Nanobody variants against a halobacterial PadR regulator

The target is a PadR family DNA-binding transcriptional regulator from Halobacteria.

Target sequence: MYDLTGFQRDLLLVVAGLEEPHGLAIKEKMEDYYEKEVHHGRLYPNLDTLVEKGLIEKGERDKRTNYYTLTARGDREITDRQEWEGAYLSE

Starting nanobody, numbered sequentially along the chain: QVQLVETGGGLVQPGGSLRLSCAASGFTVENVFIGWARQVPGKGLEWVSRIYPGGATFYQDSVKGRFTISRDNAKSTVYLQMNSLKPEDTAVYYCAKLVFEGRTLGLLWGQGTQVTVSS

This is the structural model for those sequences.
């Protein structure tokens, strides 16, 4: 997770933990975690950034509904971070 | 309580096989991220395999083709089938589940099971 913001890191992990979520499902899970509203104007540009970085893919069910899936690169980013944390935070 | 319990470790000769089990209680393994990581003596923790919601699986390059992750939703159990074992596979193997409920976003780890590959 070399140049992701904290929000983008949480967002990546939420996408990884859901089965092909659409934006509303992701929004609801983020709001549960933060215990406050997550606006469309924050959510979607950050999802687009993760797509641009190749960490997730955006699929289309129809013209108005997109879903997201984790890529192999996204999986590696998550697992590399967790290995790094394990080296320092111990368990 | 939500718990993960690993079993199936032990001593095996090079070239042998073991199947590790990660039994979940307090939740189902269906539609959740679960994976296996190992602690190699003198080295840090490394991911071995993961299974994501929807069934996508990933493997560390060093185990690809030898190890297979699977899940049995009826038994709430995730397995790691380990074939063609090598001495460098010797480690404590942990399973982990992604937790994101309420203000919790992170990993829940099991207690670990020792795998020793030696002549």

Every structure and effect described here comes from computational prediction, not measurement.

In silico, the affinity of the L105F variant is about on par with that of the starting design, the first parent sequence. The leucine, in the binder's CDR3 loop, rests against target residues D10, L13 and Y33. Phenylalanine keeps only L13, and the binder's L107 loses touch with target Q82. The contacts don't explain why this costs so little. The leucine stays.

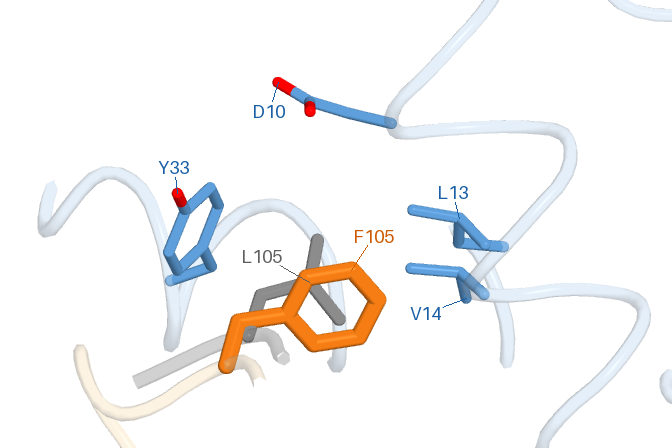
L105F, with the old side chain in gray, the new one in orange, and target residues D10, L13, V14 and Y33 in blue. Throughout, dashed lines are the polar contacts of just the one model drawn; the description keeps to bonds found in a majority of the models.

The Y52F variant's predicted affinity sinks far below that of the parent sequence. This CDR2 tyrosine lies against target A16, L70 and D75, and hydrogen bonds to D75. Phenylalanine lacks only the hydroxyl, yet the binder can no longer be placed reliably, which suggests that the bond to the aspartate is an anchor.

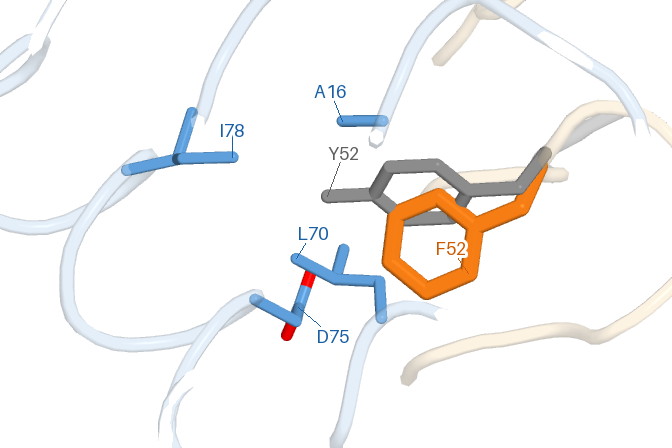
Y52F laid onto the parent's pose, near target A16, L70, D75 and I78.

With F58L, the binder is predicted to hold the target far less firmly. F58, also in CDR2, covers A72 and D75 on a target helix. With leucine, no dependable binding arrangement emerges. A smaller, branched side chain may be a poor replacement for the flat face of a ring.

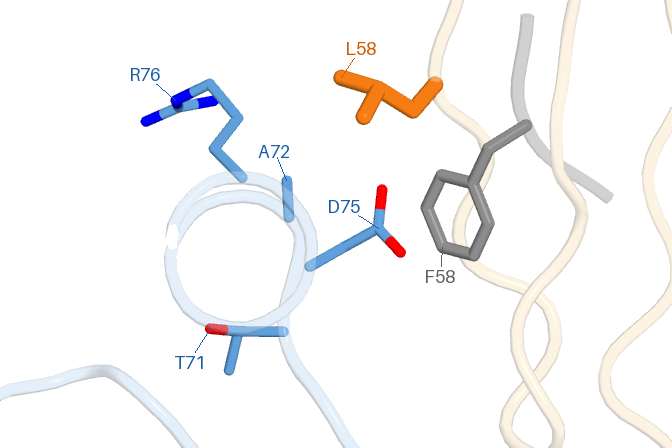
F58L beside target T71, A72, D75 and R76.

The computed outcome of R50Y is a greatly destabilized complex. In CDR2, R50 forms a salt bridge with target D75 and leans on T79. Tyrosine has no positive charge to offer the aspartate, a likely reason why the variant's position on the target becomes uncertain.

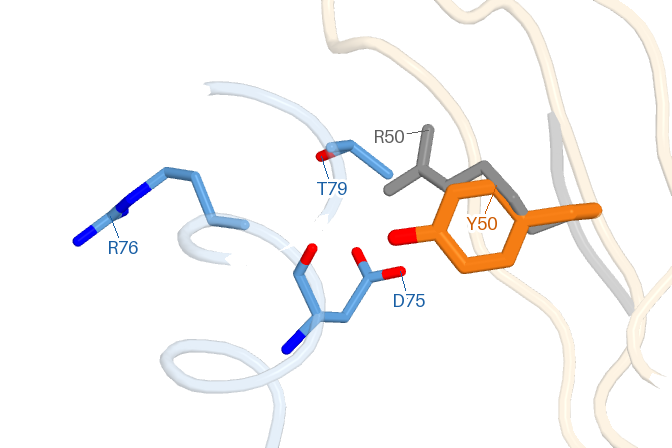
R50Y superimposed on the parent's pose, with target D75, R76 and T79.

As a variant of the parent sequence, F58Y is expected to be a much weaker binder. Tyrosine retains the ring that meets target A72 and D75 and adds a polar hydroxyl. No trustworthy complex results in this background, so there are no new contacts to explain the drop.

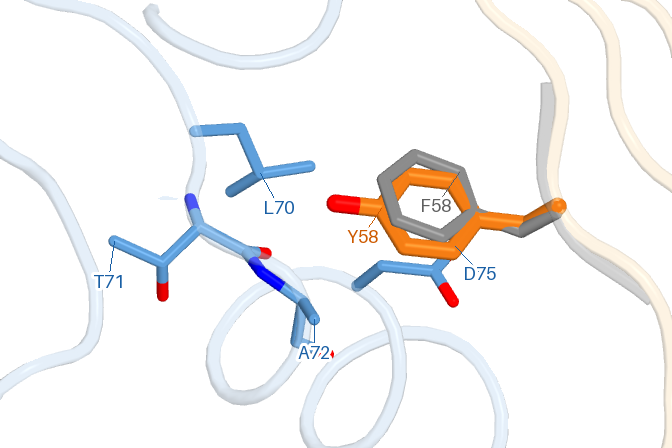
F58Y laid onto the parent's pose, with target L70, T71, A72 and D75.

In silico, the F58I variant's affinity declines steeply relative to the parent sequence. Isoleucine replaces the ring over target A72 and D75 with a side chain that branches close to the backbone, and the binding mode is left unresolved. Being hydrophobic is apparently not enough here.

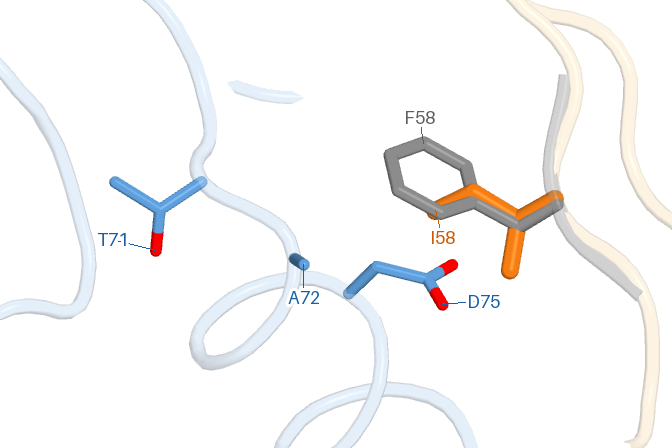
F58I overlaid on the parent's pose, next to target T71, A72 and D75.

The G102P variant's predicted affinity stays roughly level with that of the parent sequence. The CDR3 glycine only grazes target D32 and Y33, whereas proline settles against E35 in a target loop. The binder seems to tolerate a stiffer backbone here without profiting from it, and the glycine is retained.

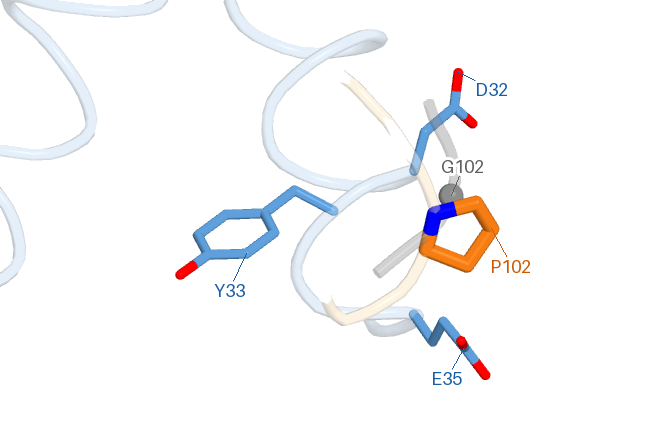
G102P among target D32, Y33 and E35.

With L107F, the modelled binder holds the target more firmly. Leucine at this CDR3 position touches target Q82, while phenylalanine reaches both Q82 and I78, a turn apart on the same helix. The binder's F33 also meets I78, although its framework residue W47 gives up a hydrogen bond to Q82. Better burial of the hydrophobic I78 plausibly outweighs that loss. L107F becomes part of the parent sequence.

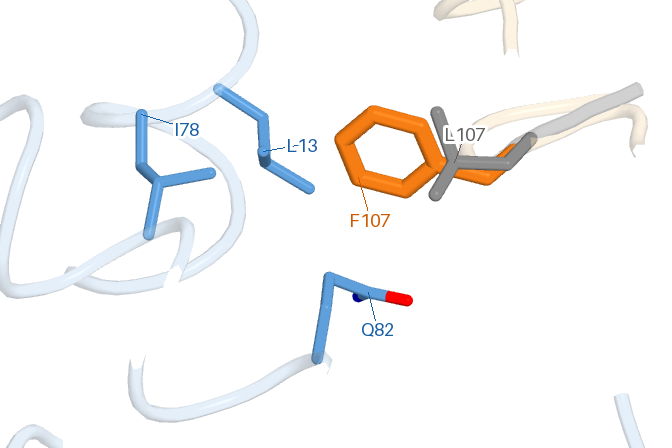
L107F with target L13, I78 and Q82.

The predicted outcome of Y52F, now made alongside F107, is a severely destabilized complex. Removing the hydroxyl again removes the hydrogen bond to target D75, and again the binder finds no well-defined placement. The extra packing in CDR3 does not appear to compensate for this polar link.

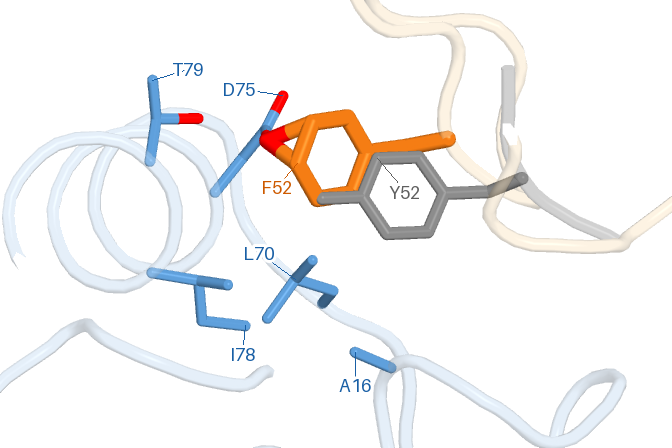
Y52F with target A16, L70, D75, I78 and T79.

As a variant of the updated parent sequence, F58L is a weaker binder in the prediction. This time the contacts can be read: leucine loses target A72 and only brushes D75. Elsewhere, binder R50 gains a hydrogen bond to target T79 and binder W109 meets Q82, but binder Y52 slips off A16. The gains seem insufficient to replace the ring.

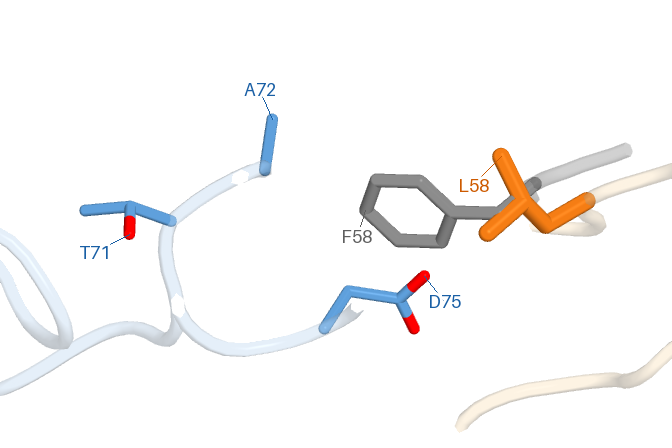
F58L next to target T71, A72 and D75.

In silico, the G54R variant's affinity falls far below that of the parent sequence. The CDR2 glycine hardly reaches target E19. Arginine lies along E19 and E20, with a backbone hydrogen bond to the first and a salt bridge to the second, while binder F33 shifts from target I78 to A16. These attractive-looking contacts don't explain the result. Perhaps the loop needs a backbone shape that glycine adopts most easily.

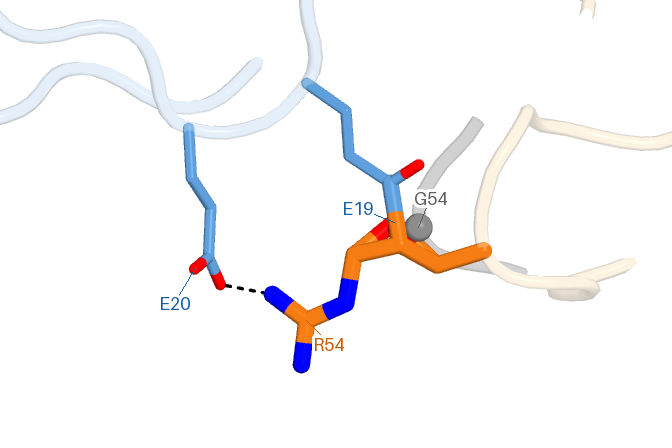
G54R beside target E19 and E20.

The A56R variant's computed affinity rises above that of the parent sequence. Alanine at this CDR2 position makes no lasting contact, but arginine is long enough to hydrogen bond to the backbone of L70, in a target strand. That added link probably accounts for the gain, even though binder F33 parts from target I78. A56R is carried forward with L107F.

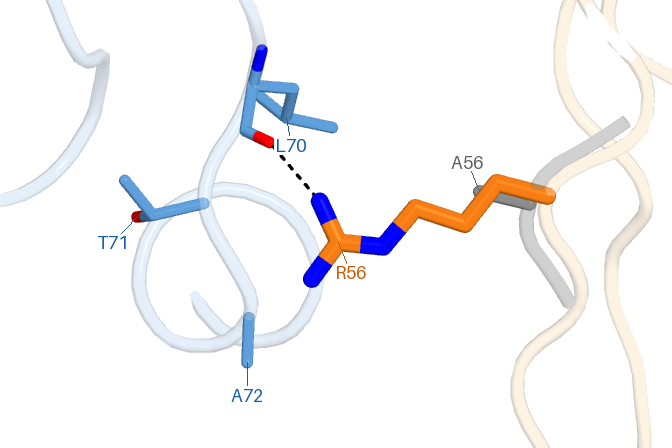
A56R with target L70, T71 and A72.

With F58H, the binder is expected to hold the target much less firmly. Histidine still lies against target D75 but loses A72, and binder Y52 loses target A16. Its ring is aromatic, but may be too small and polar to fill the phenylalanine's place.

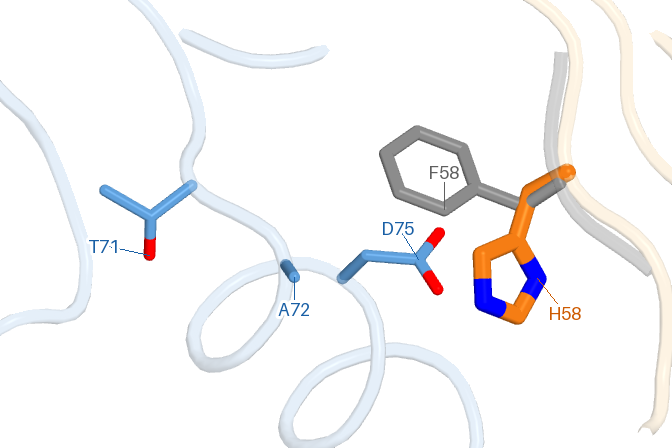
F58H near target T71, A72 and D75.

The modelled outcome of F58N is a less stable complex. Asparagine trades the ring's packing against target A72 and D75 for a hydrogen bond to D75. The binder's other contacts rearrange: R50 hydrogen bonds to target T79 and Q82 instead of resting on T79, F33 replaces Y52 against target A16, and R56 loses its bond to target L70. New polar contacts seem a poor exchange for the original fit.

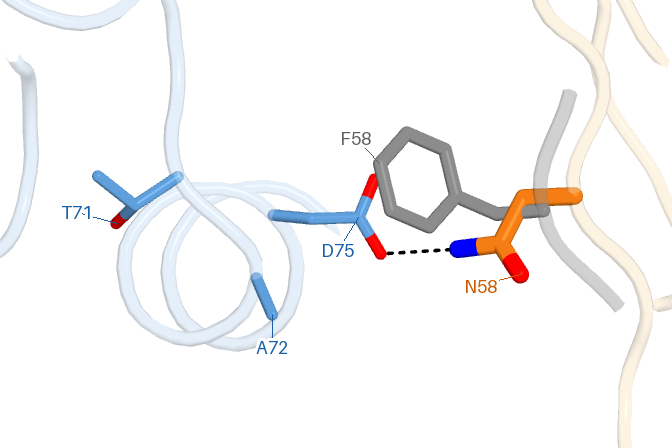
F58N alongside target T71, A72 and D75.

As a variant of the parent sequence, G54V is predicted to be a weaker binder. Valine presses against target E19 and E20, where glycine only skims E19. As with arginine, more contact brings no benefit, which fits the idea that glycine's backbone freedom matters more than anything these side chains add.

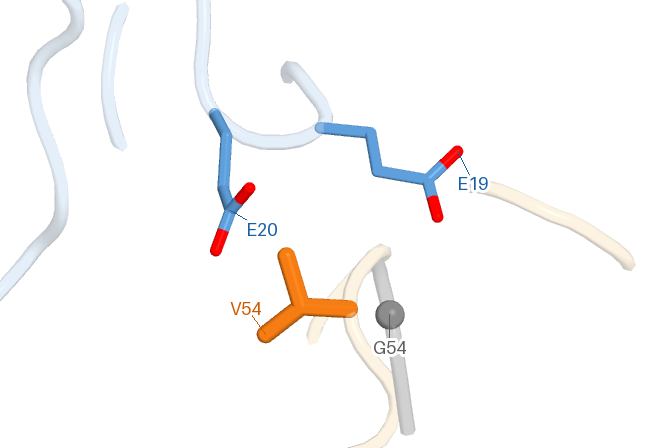
G54V with target E19 and E20.

In silico, the G54H variant's affinity declines relative to the parent sequence. Histidine makes only glancing contact with target E19, just as glycine does, so the contacts offer no explanation. With charged, branched and aromatic replacements all faring worse, a preference of the loop itself for glycine is the simplest inference.

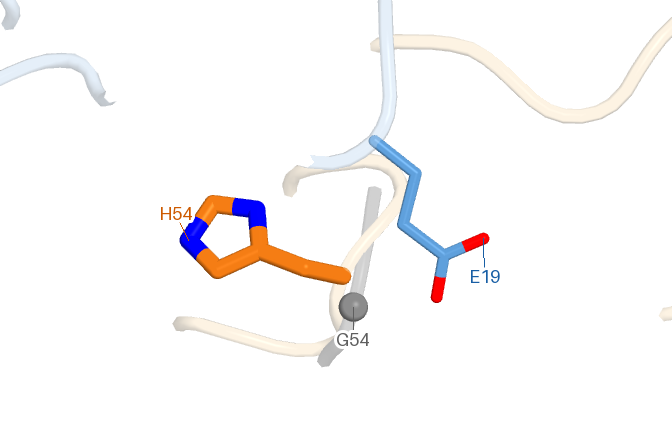
G54H beside target E19.

The F58Y variant's predicted affinity stays about level with that of the parent sequence, which now carries R56 and F107. Tyrosine covers target A72 and D75 as phenylalanine does. The same substitution is very costly in the starting design, so tolerance of the hydroxyl seems to depend on the rest of the binder. Phenylalanine is kept.

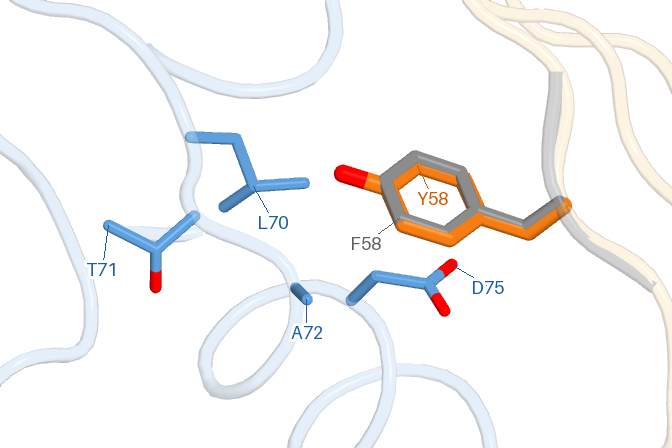
F58Y with target L70, T71, A72 and D75.

With L105I, the binder is computed to hold the target less firmly. In the current parent, L105 touches target D10, L13, V14 and Y33. Isoleucine loses V14, while binder F100 shifts onto target L13 and V14 and away from L18. Since phenylalanine at 105 sheds contacts without a clear cost in the starting design, the cause may be isoleucine's branching near the backbone more than the lost contact itself.

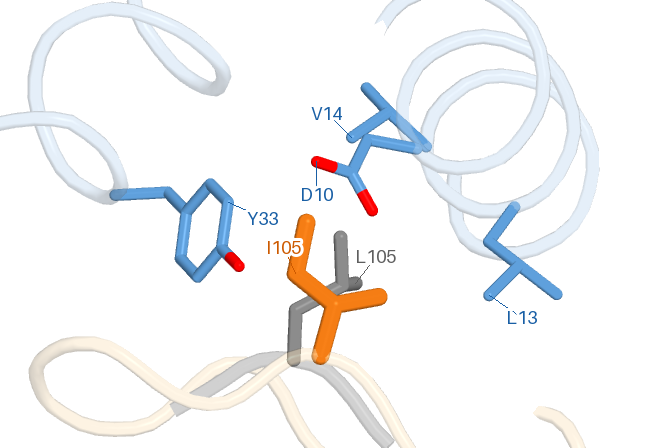
L105I among target D10, L13, V14 and Y33.

The predicted outcome of F100L is a more stable complex. This CDR3 phenylalanine sits against target G17, L18 and K29. Leucine keeps those partners, adds V14 and makes a backbone hydrogen bond to K29, while binder F33 regains target I78. The smaller side chain may let the loop settle more snugly against the target. F100L is kept.

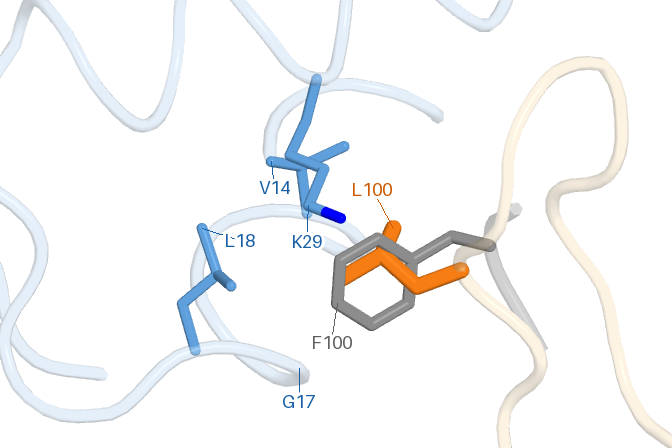
F100L with target V14, G17, L18 and K29.

The best design overall is A56R+F100L+L107F. It is predicted to bind far better than the starting design, with a confidently modelled interface.

Final sequence: QVQLVETGGGLVQPGGSLRLSCAASGFTVENVFIGWARQVPGKGLEWVSRIYPGGRTFYQDSVKGRFTISRDNAKSTVYLQMNSLKPEDTAVYYCAKLVLEGRTLGFLWGQGTQVTVSS

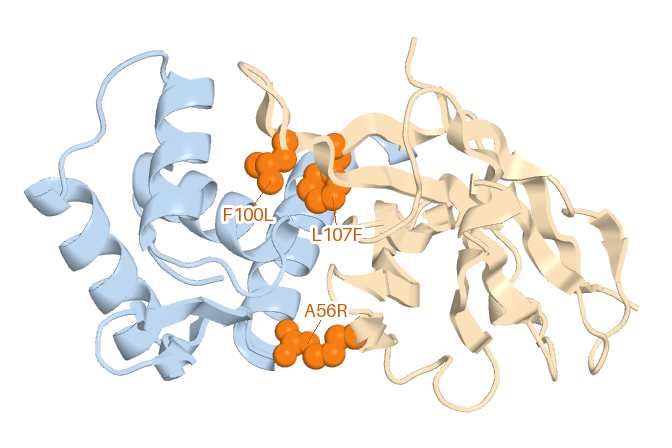
The whole final complex, with the target in pale blue, the binder in pale orange, and the side chains changed by A56R+F100L+L107F as orange spheres.

The predictions favor a binder whose CDR2 surrounds target D75: arginine at 50 for the salt bridge, tyrosine at 52 for the hydrogen bond, and phenylalanine at 58 to cover both D75 and A72. They also favor glycine at 54, and an arginine at 56 that reaches the backbone of target L70.

In CDR3, they favor hydrophobic side chains matched in shape to each site. Leucine at 100 fits against target V14, G17, L18 and K29, and leucine at 105 against D10, L13, V14 and Y33. Position 107 does better with the larger phenylalanine, which in the final complex lies against target L13 and Q82. Other binder residues complete the modelled interface, though no variant tests them: N31 and P53 near target E19, F33 on I78, W47 along T79, Q82 and E83, L98 on L13, and R103 in a salt bridge with E35.

The predictions argue against tyrosine at binder position 50, removing the hydroxyl at 52, adding a side chain at 54, and isoleucine at 105. At 58, aliphatic and smaller polar residues fare worse, and tyrosine is tolerated only in the improved background. Proline at 102 and phenylalanine at 105 bring no clear predicted gain.